# Substitutions in a minibinder against a TonB C-terminal domain

The target is a bacterial protein containing a TonB C-terminal domain, and the sequence used here may be just one domain of it.

Target sequence: MTNLALLPMPVPSKVRPYTLVAVFEVDEQGHAKLLHFNESKDASYNKKIRAMLAEIRFRPATKPDGTPVRDTTSIVAEARL

The site combines the target's N-terminal segment, a strand running from Asp71 to Arg80, and loop residues near Arg59. In the starting model, a 90-residue minibinder paired its first strand with that target strand and laid its second helix against the N-terminal segment.

Starting binder: GEKLEFRFTFEIKNPVALRRRAARLSRILREFQRQHPEVEAWAEGDVGRGTLSIVLRVPASMSDARIEEIHERLYDYIAERDPDSNDNVQ

All structures and effects on binding described here are computational predictions, and none was measured. Each trial altered the current lead, the best design up to that point, and was compared with it.

## Trial 1: F8M+E11L

Both substitutions lay in the binder's first strand. Phe8 rested against target Leu4, Ala5, Leu6 and Ile75, while Glu11 hydrogen-bonded to target Thr73. Predicted affinity was lower, and the starting design remained the lead. Met8 no longer reached target Leu6 or Ile75, and Leu11 only grazed target Thr73 and Ser74. Losing either the broad aromatic ring or the hydrogen bond could have been responsible.

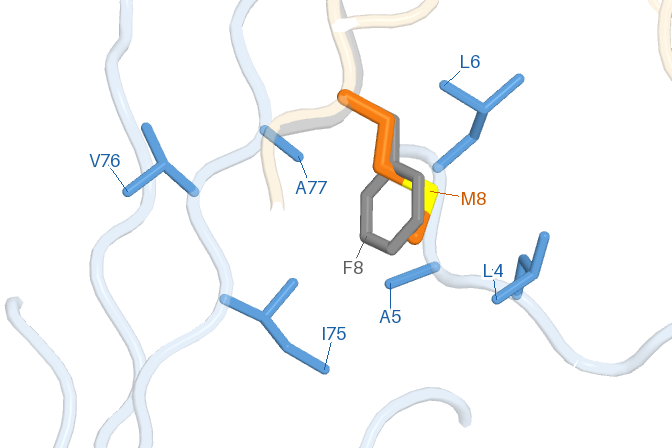
F8M near target Leu4, Ala5, Leu6 and Ile75, with the old side chain gray, the new one orange and target residues blue. These views use one predicted model apiece and draw its polar contacts as dashes; the text follows the consensus of the predictions, so the two can differ.

## Trial 2: D64N

Binder Asp64, in the second helix, lay against target Pro10. Swapping it for asparagine gave a predicted loss. Asn64 still touched the proline, so the contacts did not explain the result, though the similar shapes of the two residues suggest that the negative charge mattered.

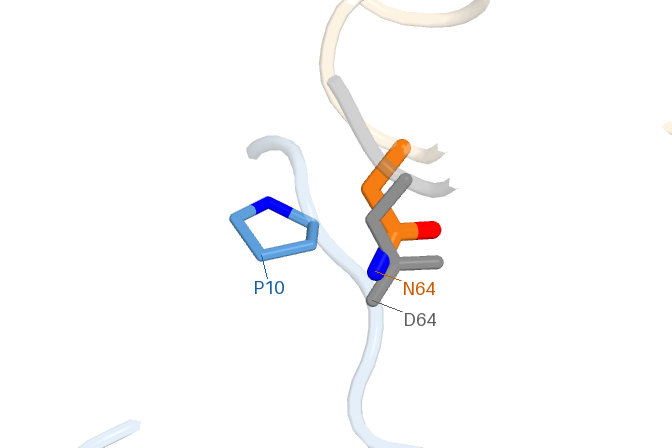
D64N beside target Pro10.

## Trial 3: R7N

Binder Arg7 paired its backbone with target Glu78 and leaned on both Glu78 and Arg80, despite sharing the latter's positive charge. With asparagine there, the modelled interaction got weaker, and the binder could not be placed reliably. Asparagine is short and tends to suit strands poorly, which may have outweighed any relief of repulsion.

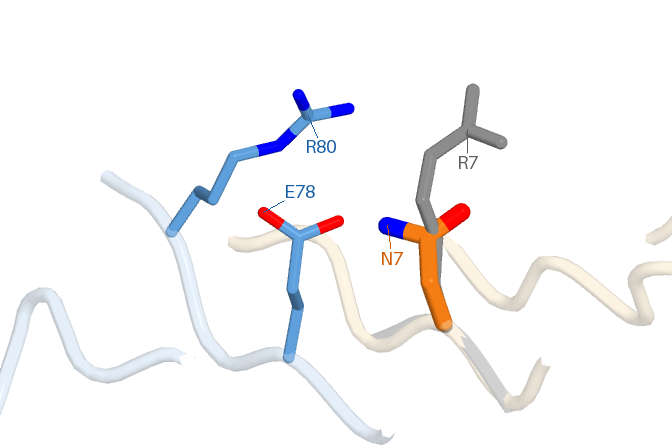
R7N with target Glu78 and Arg80.

## Trial 4: H71F+D76R

In the binder's second helix, His71 contacted target Met9, and Asp76 just brushed target Met1. The pair brought a large predicted gain and became the current lead. Phe71 also sat against target Met9, Arg76 found no lasting partner, and binder Lys13 gained a hydrogen bond to the backbone of target Thr72. Phenylalanine plausibly suited this nonpolar stretch better than histidine, but neither substitution was tested alone, so the credit could not be divided.

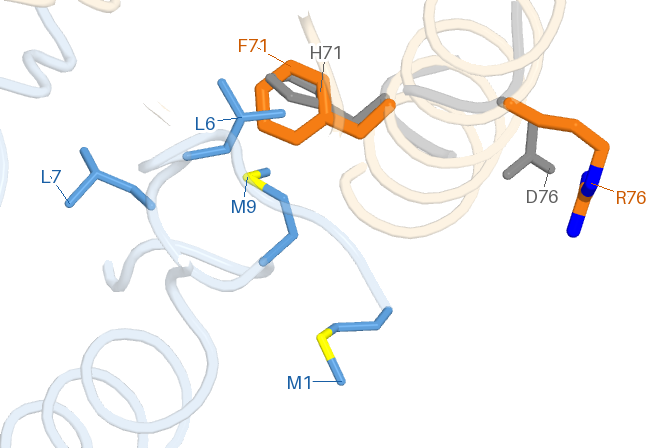
H71F and D76R with target Met1, Leu6, Leu7 and Met9.

## Trial 5: T9Y

Binder Thr9 formed part of the strand pairing through a backbone hydrogen bond with target Val76. Tyrosine made predicted affinity much lower. Tyr9 kept that bond, touched target Val76 and Glu78, and hydrogen-bonded to Glu78, while binder Lys13 lost its bond to target Thr72. The bulky ring may have disturbed the fit along the strand. Extra contacts did not guarantee a better design.

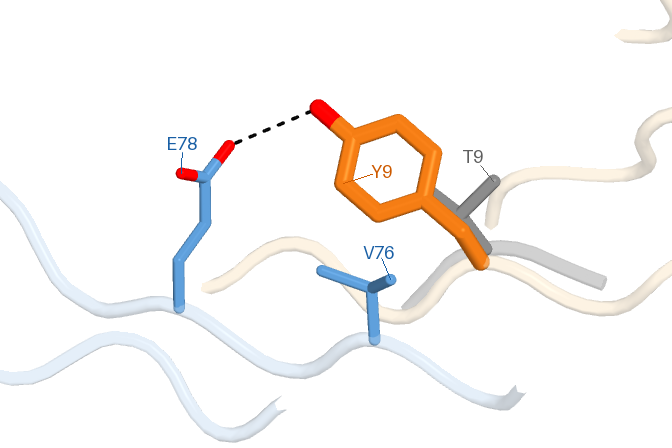
T9Y with target Val76 and Glu78.

## Trial 6: D64H

Binder Asp64, still next to target Pro10, was replaced by histidine. A large predicted loss followed, and the binder's placement became uncertain. A bigger, mostly neutral ring probably could not stand in for a compact carboxylate.

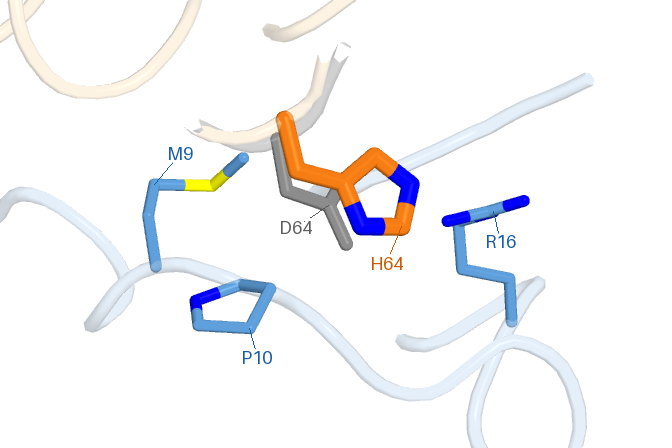
D64H with target Met9, Pro10 and Arg16.

## Trial 7: E11A

Binder Glu11 hydrogen-bonded to target Thr73 and to the backbone of target Ser74. Trimming it to alanine left predicted affinity about the same, and the lead was retained. Ala11 made only glancing contact with those residues, so the bonds apparently contributed little, perhaps because water competed for them. This also pointed toward F8M as the costlier part of the first trial, without proving it.

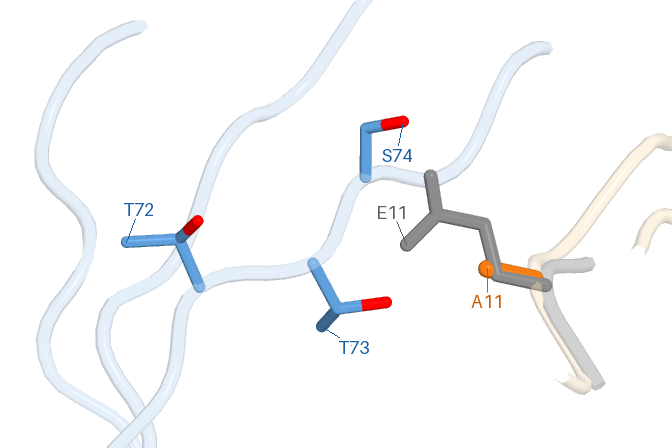
E11A with target Thr72, Thr73 and Ser74.

## Trial 8: A79L

Ala79, in the binder's second helix, had no consistent contact with the target. Leucine made the modelled interaction stronger, and the current lead now carried H71F+D76R+A79L. Leu79 only skimmed target Thr2, which binder Tyr75 stopped touching, so direct contacts offered little explanation. The larger side chain may instead have adjusted how the helix and the target's N-terminal segment fitted together.

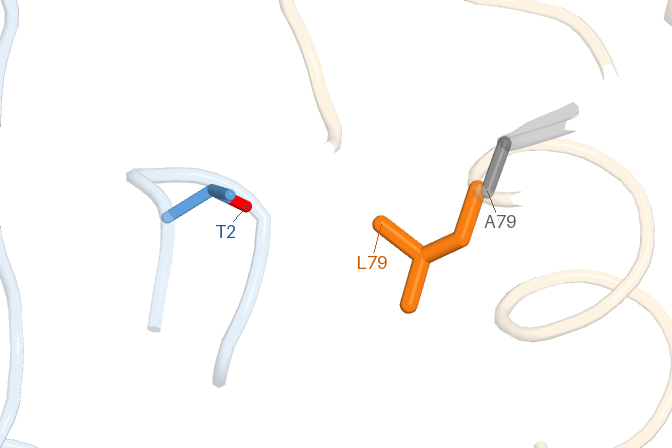
A79L near target Thr2.

## Trial 9: I78M

Next door in the binder helix, Ile78 lightly touched target Leu4 and Leu7. Methionine produced a predicted loss. Met78 made fuller contact with target Leu4, but binder Ile54 lost its contact with that leucine, and binder Asp64 no longer rested against target Ser13. The longer side chain may have taken over a neighbor's contact at a cost to the overall fit.

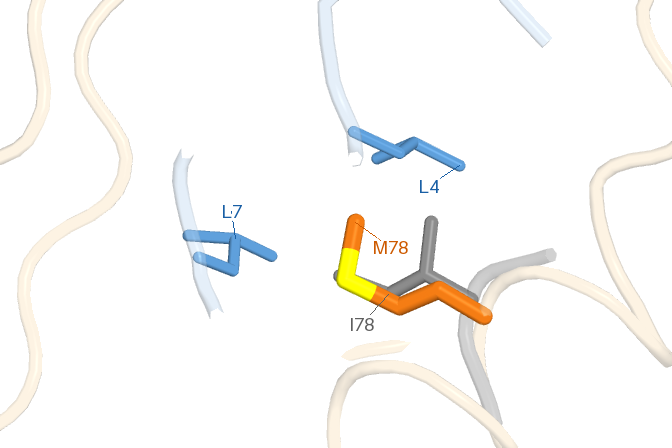
I78M with target Leu4 and Leu7.

## Trial 10: D64E

In the current lead, binder Asp64 now sat against target Pro12 and Ser13, hydrogen-bonding to both the side chain and the backbone of the serine. Predicted affinity was far lower with glutamate. Glu64 touched target Pro10 instead, the serine bonds disappeared, and the binder settled in a different position. Since the charge was preserved, the extra length was the likely problem.

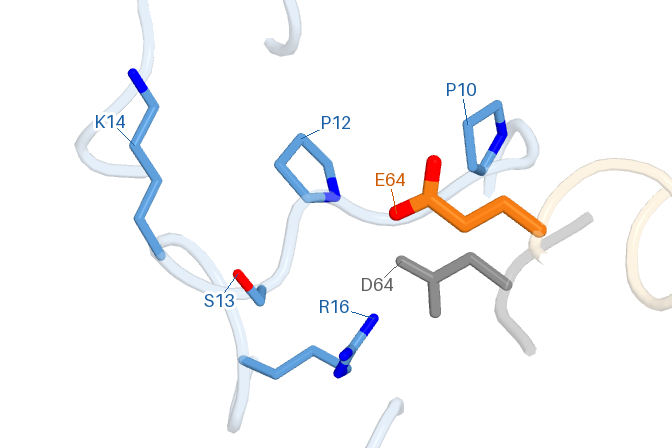
D64E with target Pro10, Pro12, Ser13 and Arg16.

## Trial 11: F71R

Binder Phe71 by now nestled against target Leu7 and Pro10. When it became arginine, the modelled interaction got much weaker. Arg71 contacted target Leu6 instead, the complex rearranged, and binder Phe6 and Phe8 changed partners. A flexible, charged side chain was presumably a poor match for the nonpolar patch the ring had covered.

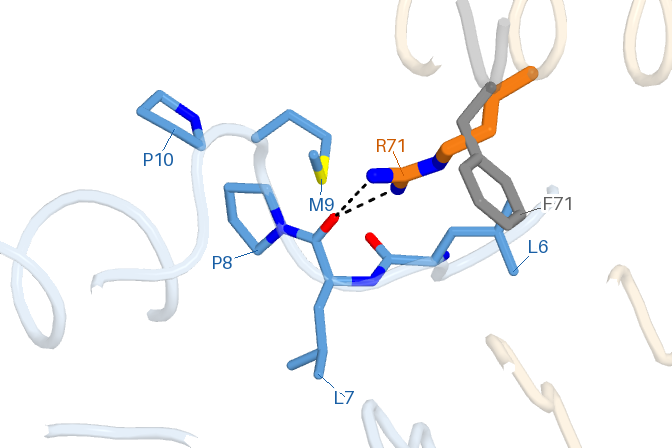
F71R with target Leu6, Leu7 and Pro10.

## Trial 12: R7Q+F8L

Binder Arg7 lay along target Glu78, and binder Phe8 touched target Leu6, Leu7, Pro10 and Ala77. Together the substitutions gave a predicted loss. Gln7 kept the backbone pairing and hydrogen-bonded to target Arg80, but no longer leaned on Glu78. Leu8 reached only target Leu6 and Ala77. As with methionine earlier, position 8 covered less of the target without its ring, although either substitution could have caused the loss.

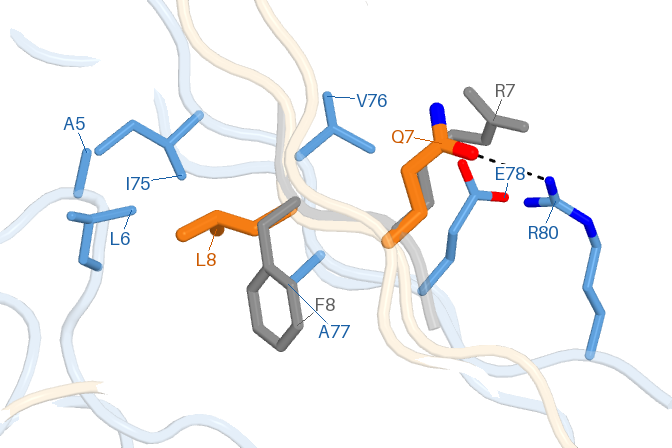
R7Q and F8L with target Leu6, Ala77, Glu78 and Arg80.

## Trial 13: N86R

Asn86, in the binder's C-terminal loop, had only marginal contact with target Thr2. Arginine made no appreciable difference to predicted affinity and was not kept. Arg86 was just as loosely engaged, despite some new contacts elsewhere, suggesting that this side chain was peripheral to the interface.

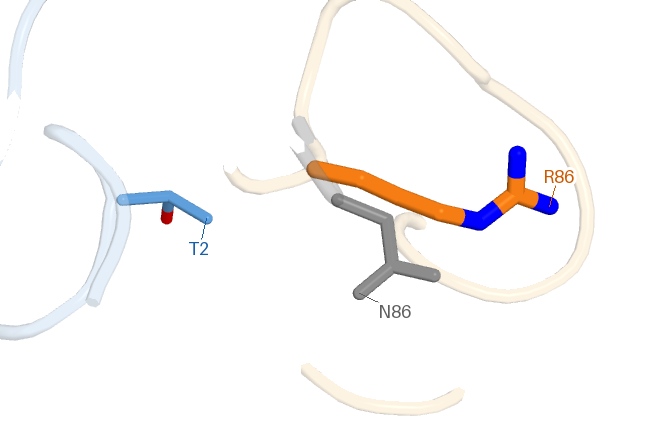
N86R near target Thr2.

## Trial 14: D64E+D87Q

Binder Asp64 held target Ser13 through hydrogen bonds, whereas Asp87, in the binder's C-terminal loop, grazed target Met1, Thr2 and Arg59. The combination led to a large predicted loss, with no dependable model of the complex. D64E alone had already been very costly, so it could account for the result. D87Q did not rescue it, and its own effect remained unknown.

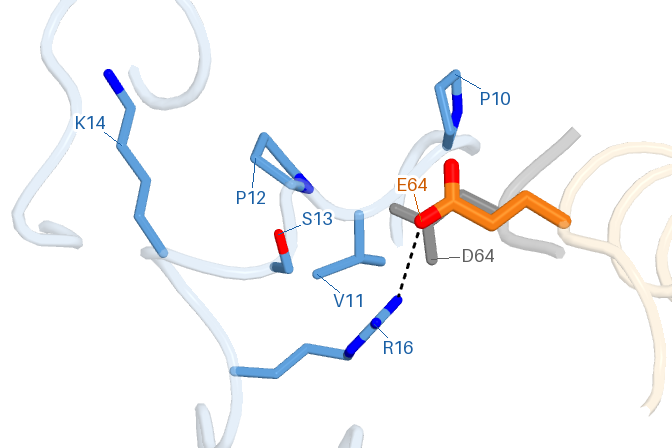
D64E with target Pro10, Pro12, Ser13 and Arg16.

## Trial 15: E5V

Binder Glu5 paired its backbone with target Arg80. With valine, the modelled interaction was essentially unchanged, and the lead stayed as it was. Val5 preserved the backbone hydrogen bond, which seemed to be what this position mainly supplied.

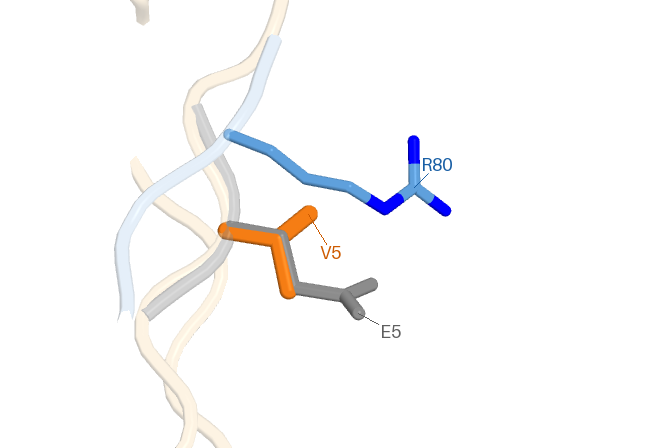
E5V beside target Arg80.

## Trial 16: L4M

Binder Leu4, early in the first strand, was tucked against target Arg16, Arg80 and Leu81. Predicted affinity held level with methionine, which was not carried forward. Met4 kept those contacts and added target Ala79, while binder Asp64 gained a salt bridge to target Arg16. Another nonpolar side chain of similar size apparently served equally well.

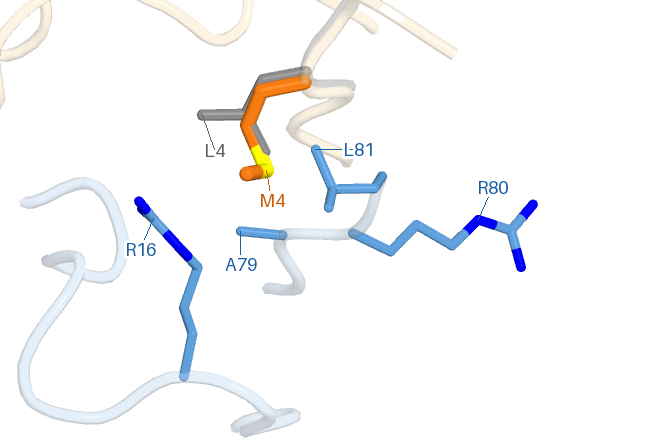
L4M with target Arg16, Ala79, Arg80 and Leu81.

## Trial 17: D64T

This substitution put threonine in place of binder Asp64, the partner of target Pro12 and Ser13. The result was a large predicted loss, and the model no longer placed the binder with confidence. Asparagine, histidine, glutamate and threonine had all fallen short, with the similarly shaped asparagine costing least, albeit in an earlier lead. The position seemed to need both the geometry and the charge of aspartate.

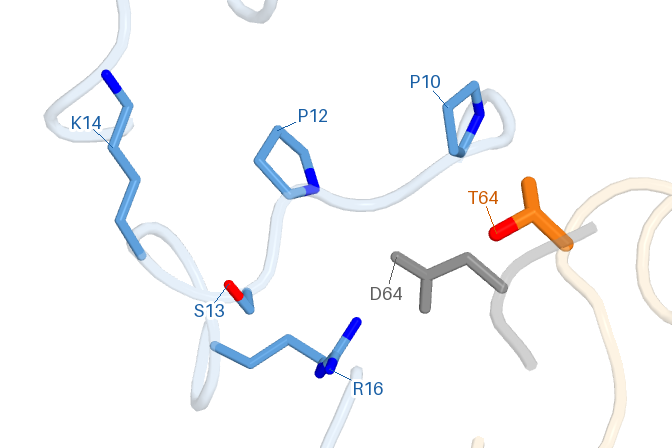
D64T with target Pro10, Pro12, Ser13 and Arg16.

## Trial 18: L4Q+S85N

Binder Leu4 contacted target Arg16, Arg80 and Leu81, and binder Ser85, in the C-terminal loop, made a backbone hydrogen bond to target Thr2. The modelled interaction became far weaker, so the lead was unchanged. Gln4 traded nonpolar contact for a hydrogen bond to target Arg16, Asn85 lost its hold on the target, and the binder moved. The tolerance of methionine suggests that polarity at position 4 was unwelcome, but S85N may also have contributed.

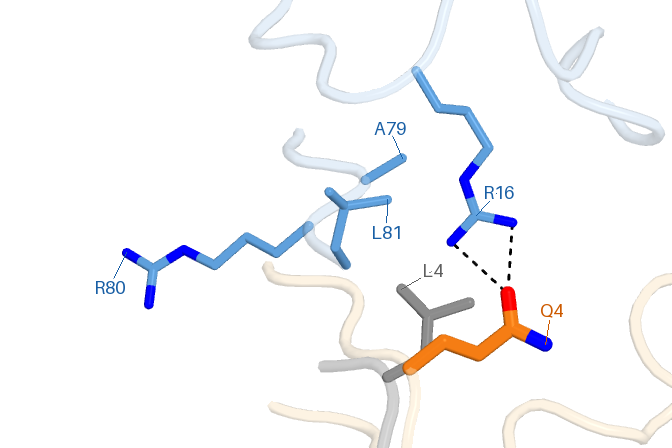
L4Q with target Arg16, Ala79, Arg80 and Leu81.

## The final design

The best design overall was H71F+D76R+A79L, from trial 8. Its predicted affinity was far higher than that of the starting binder, and its interface was modelled with confidence.

Final binder: GEKLEFRFTFEIKNPVALRRRAARLSRILREFQRQHPEVEAWAEGDVGRGTLSIVLRVPASMSDARIEEIFERLYRYILERDPDSNDNVQ

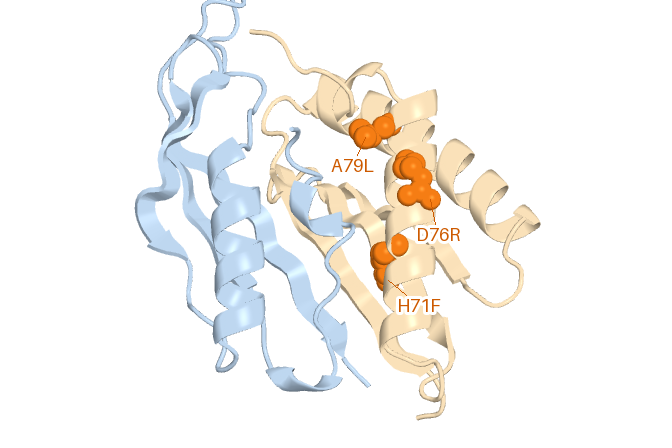
The final complex, with the target pale blue, the binder pale orange and the side chains that differ from the start as orange spheres.

## What this target wants from a binder

The predictions favored a binder strand whose positions 5, 7 and 9 paired through the backbone with target Arg80, Glu78 and Val76. Arginine at 7 fared better than asparagine, and compact threonine at 9 much better than tyrosine. Binder positions 5, 11 and 86 each tolerated the single substitution tried there alone.

They also favored nonpolar cover for the target's N-terminal segment, especially Leu7 and Pro10. Binder Phe71 and Phe8 supplied it, alongside Phe6 and Tyr75, though the evidence for Phe8 came only from paired substitutions. The same helix as Phe71 did best with isoleucine at 78 and leucine at 79, while Arg76 was carried along without a demonstrated role. Binder position 4 accepted leucine or methionine against target Arg16, Arg80 and Leu81.

The most consistent preference was for aspartate at binder position 64, next to target Ser13. The predictions argued against replacing it, against a positive charge at binder position 71, and against trusting a new hydrogen bond or contact that came at the expense of the surrounding fit.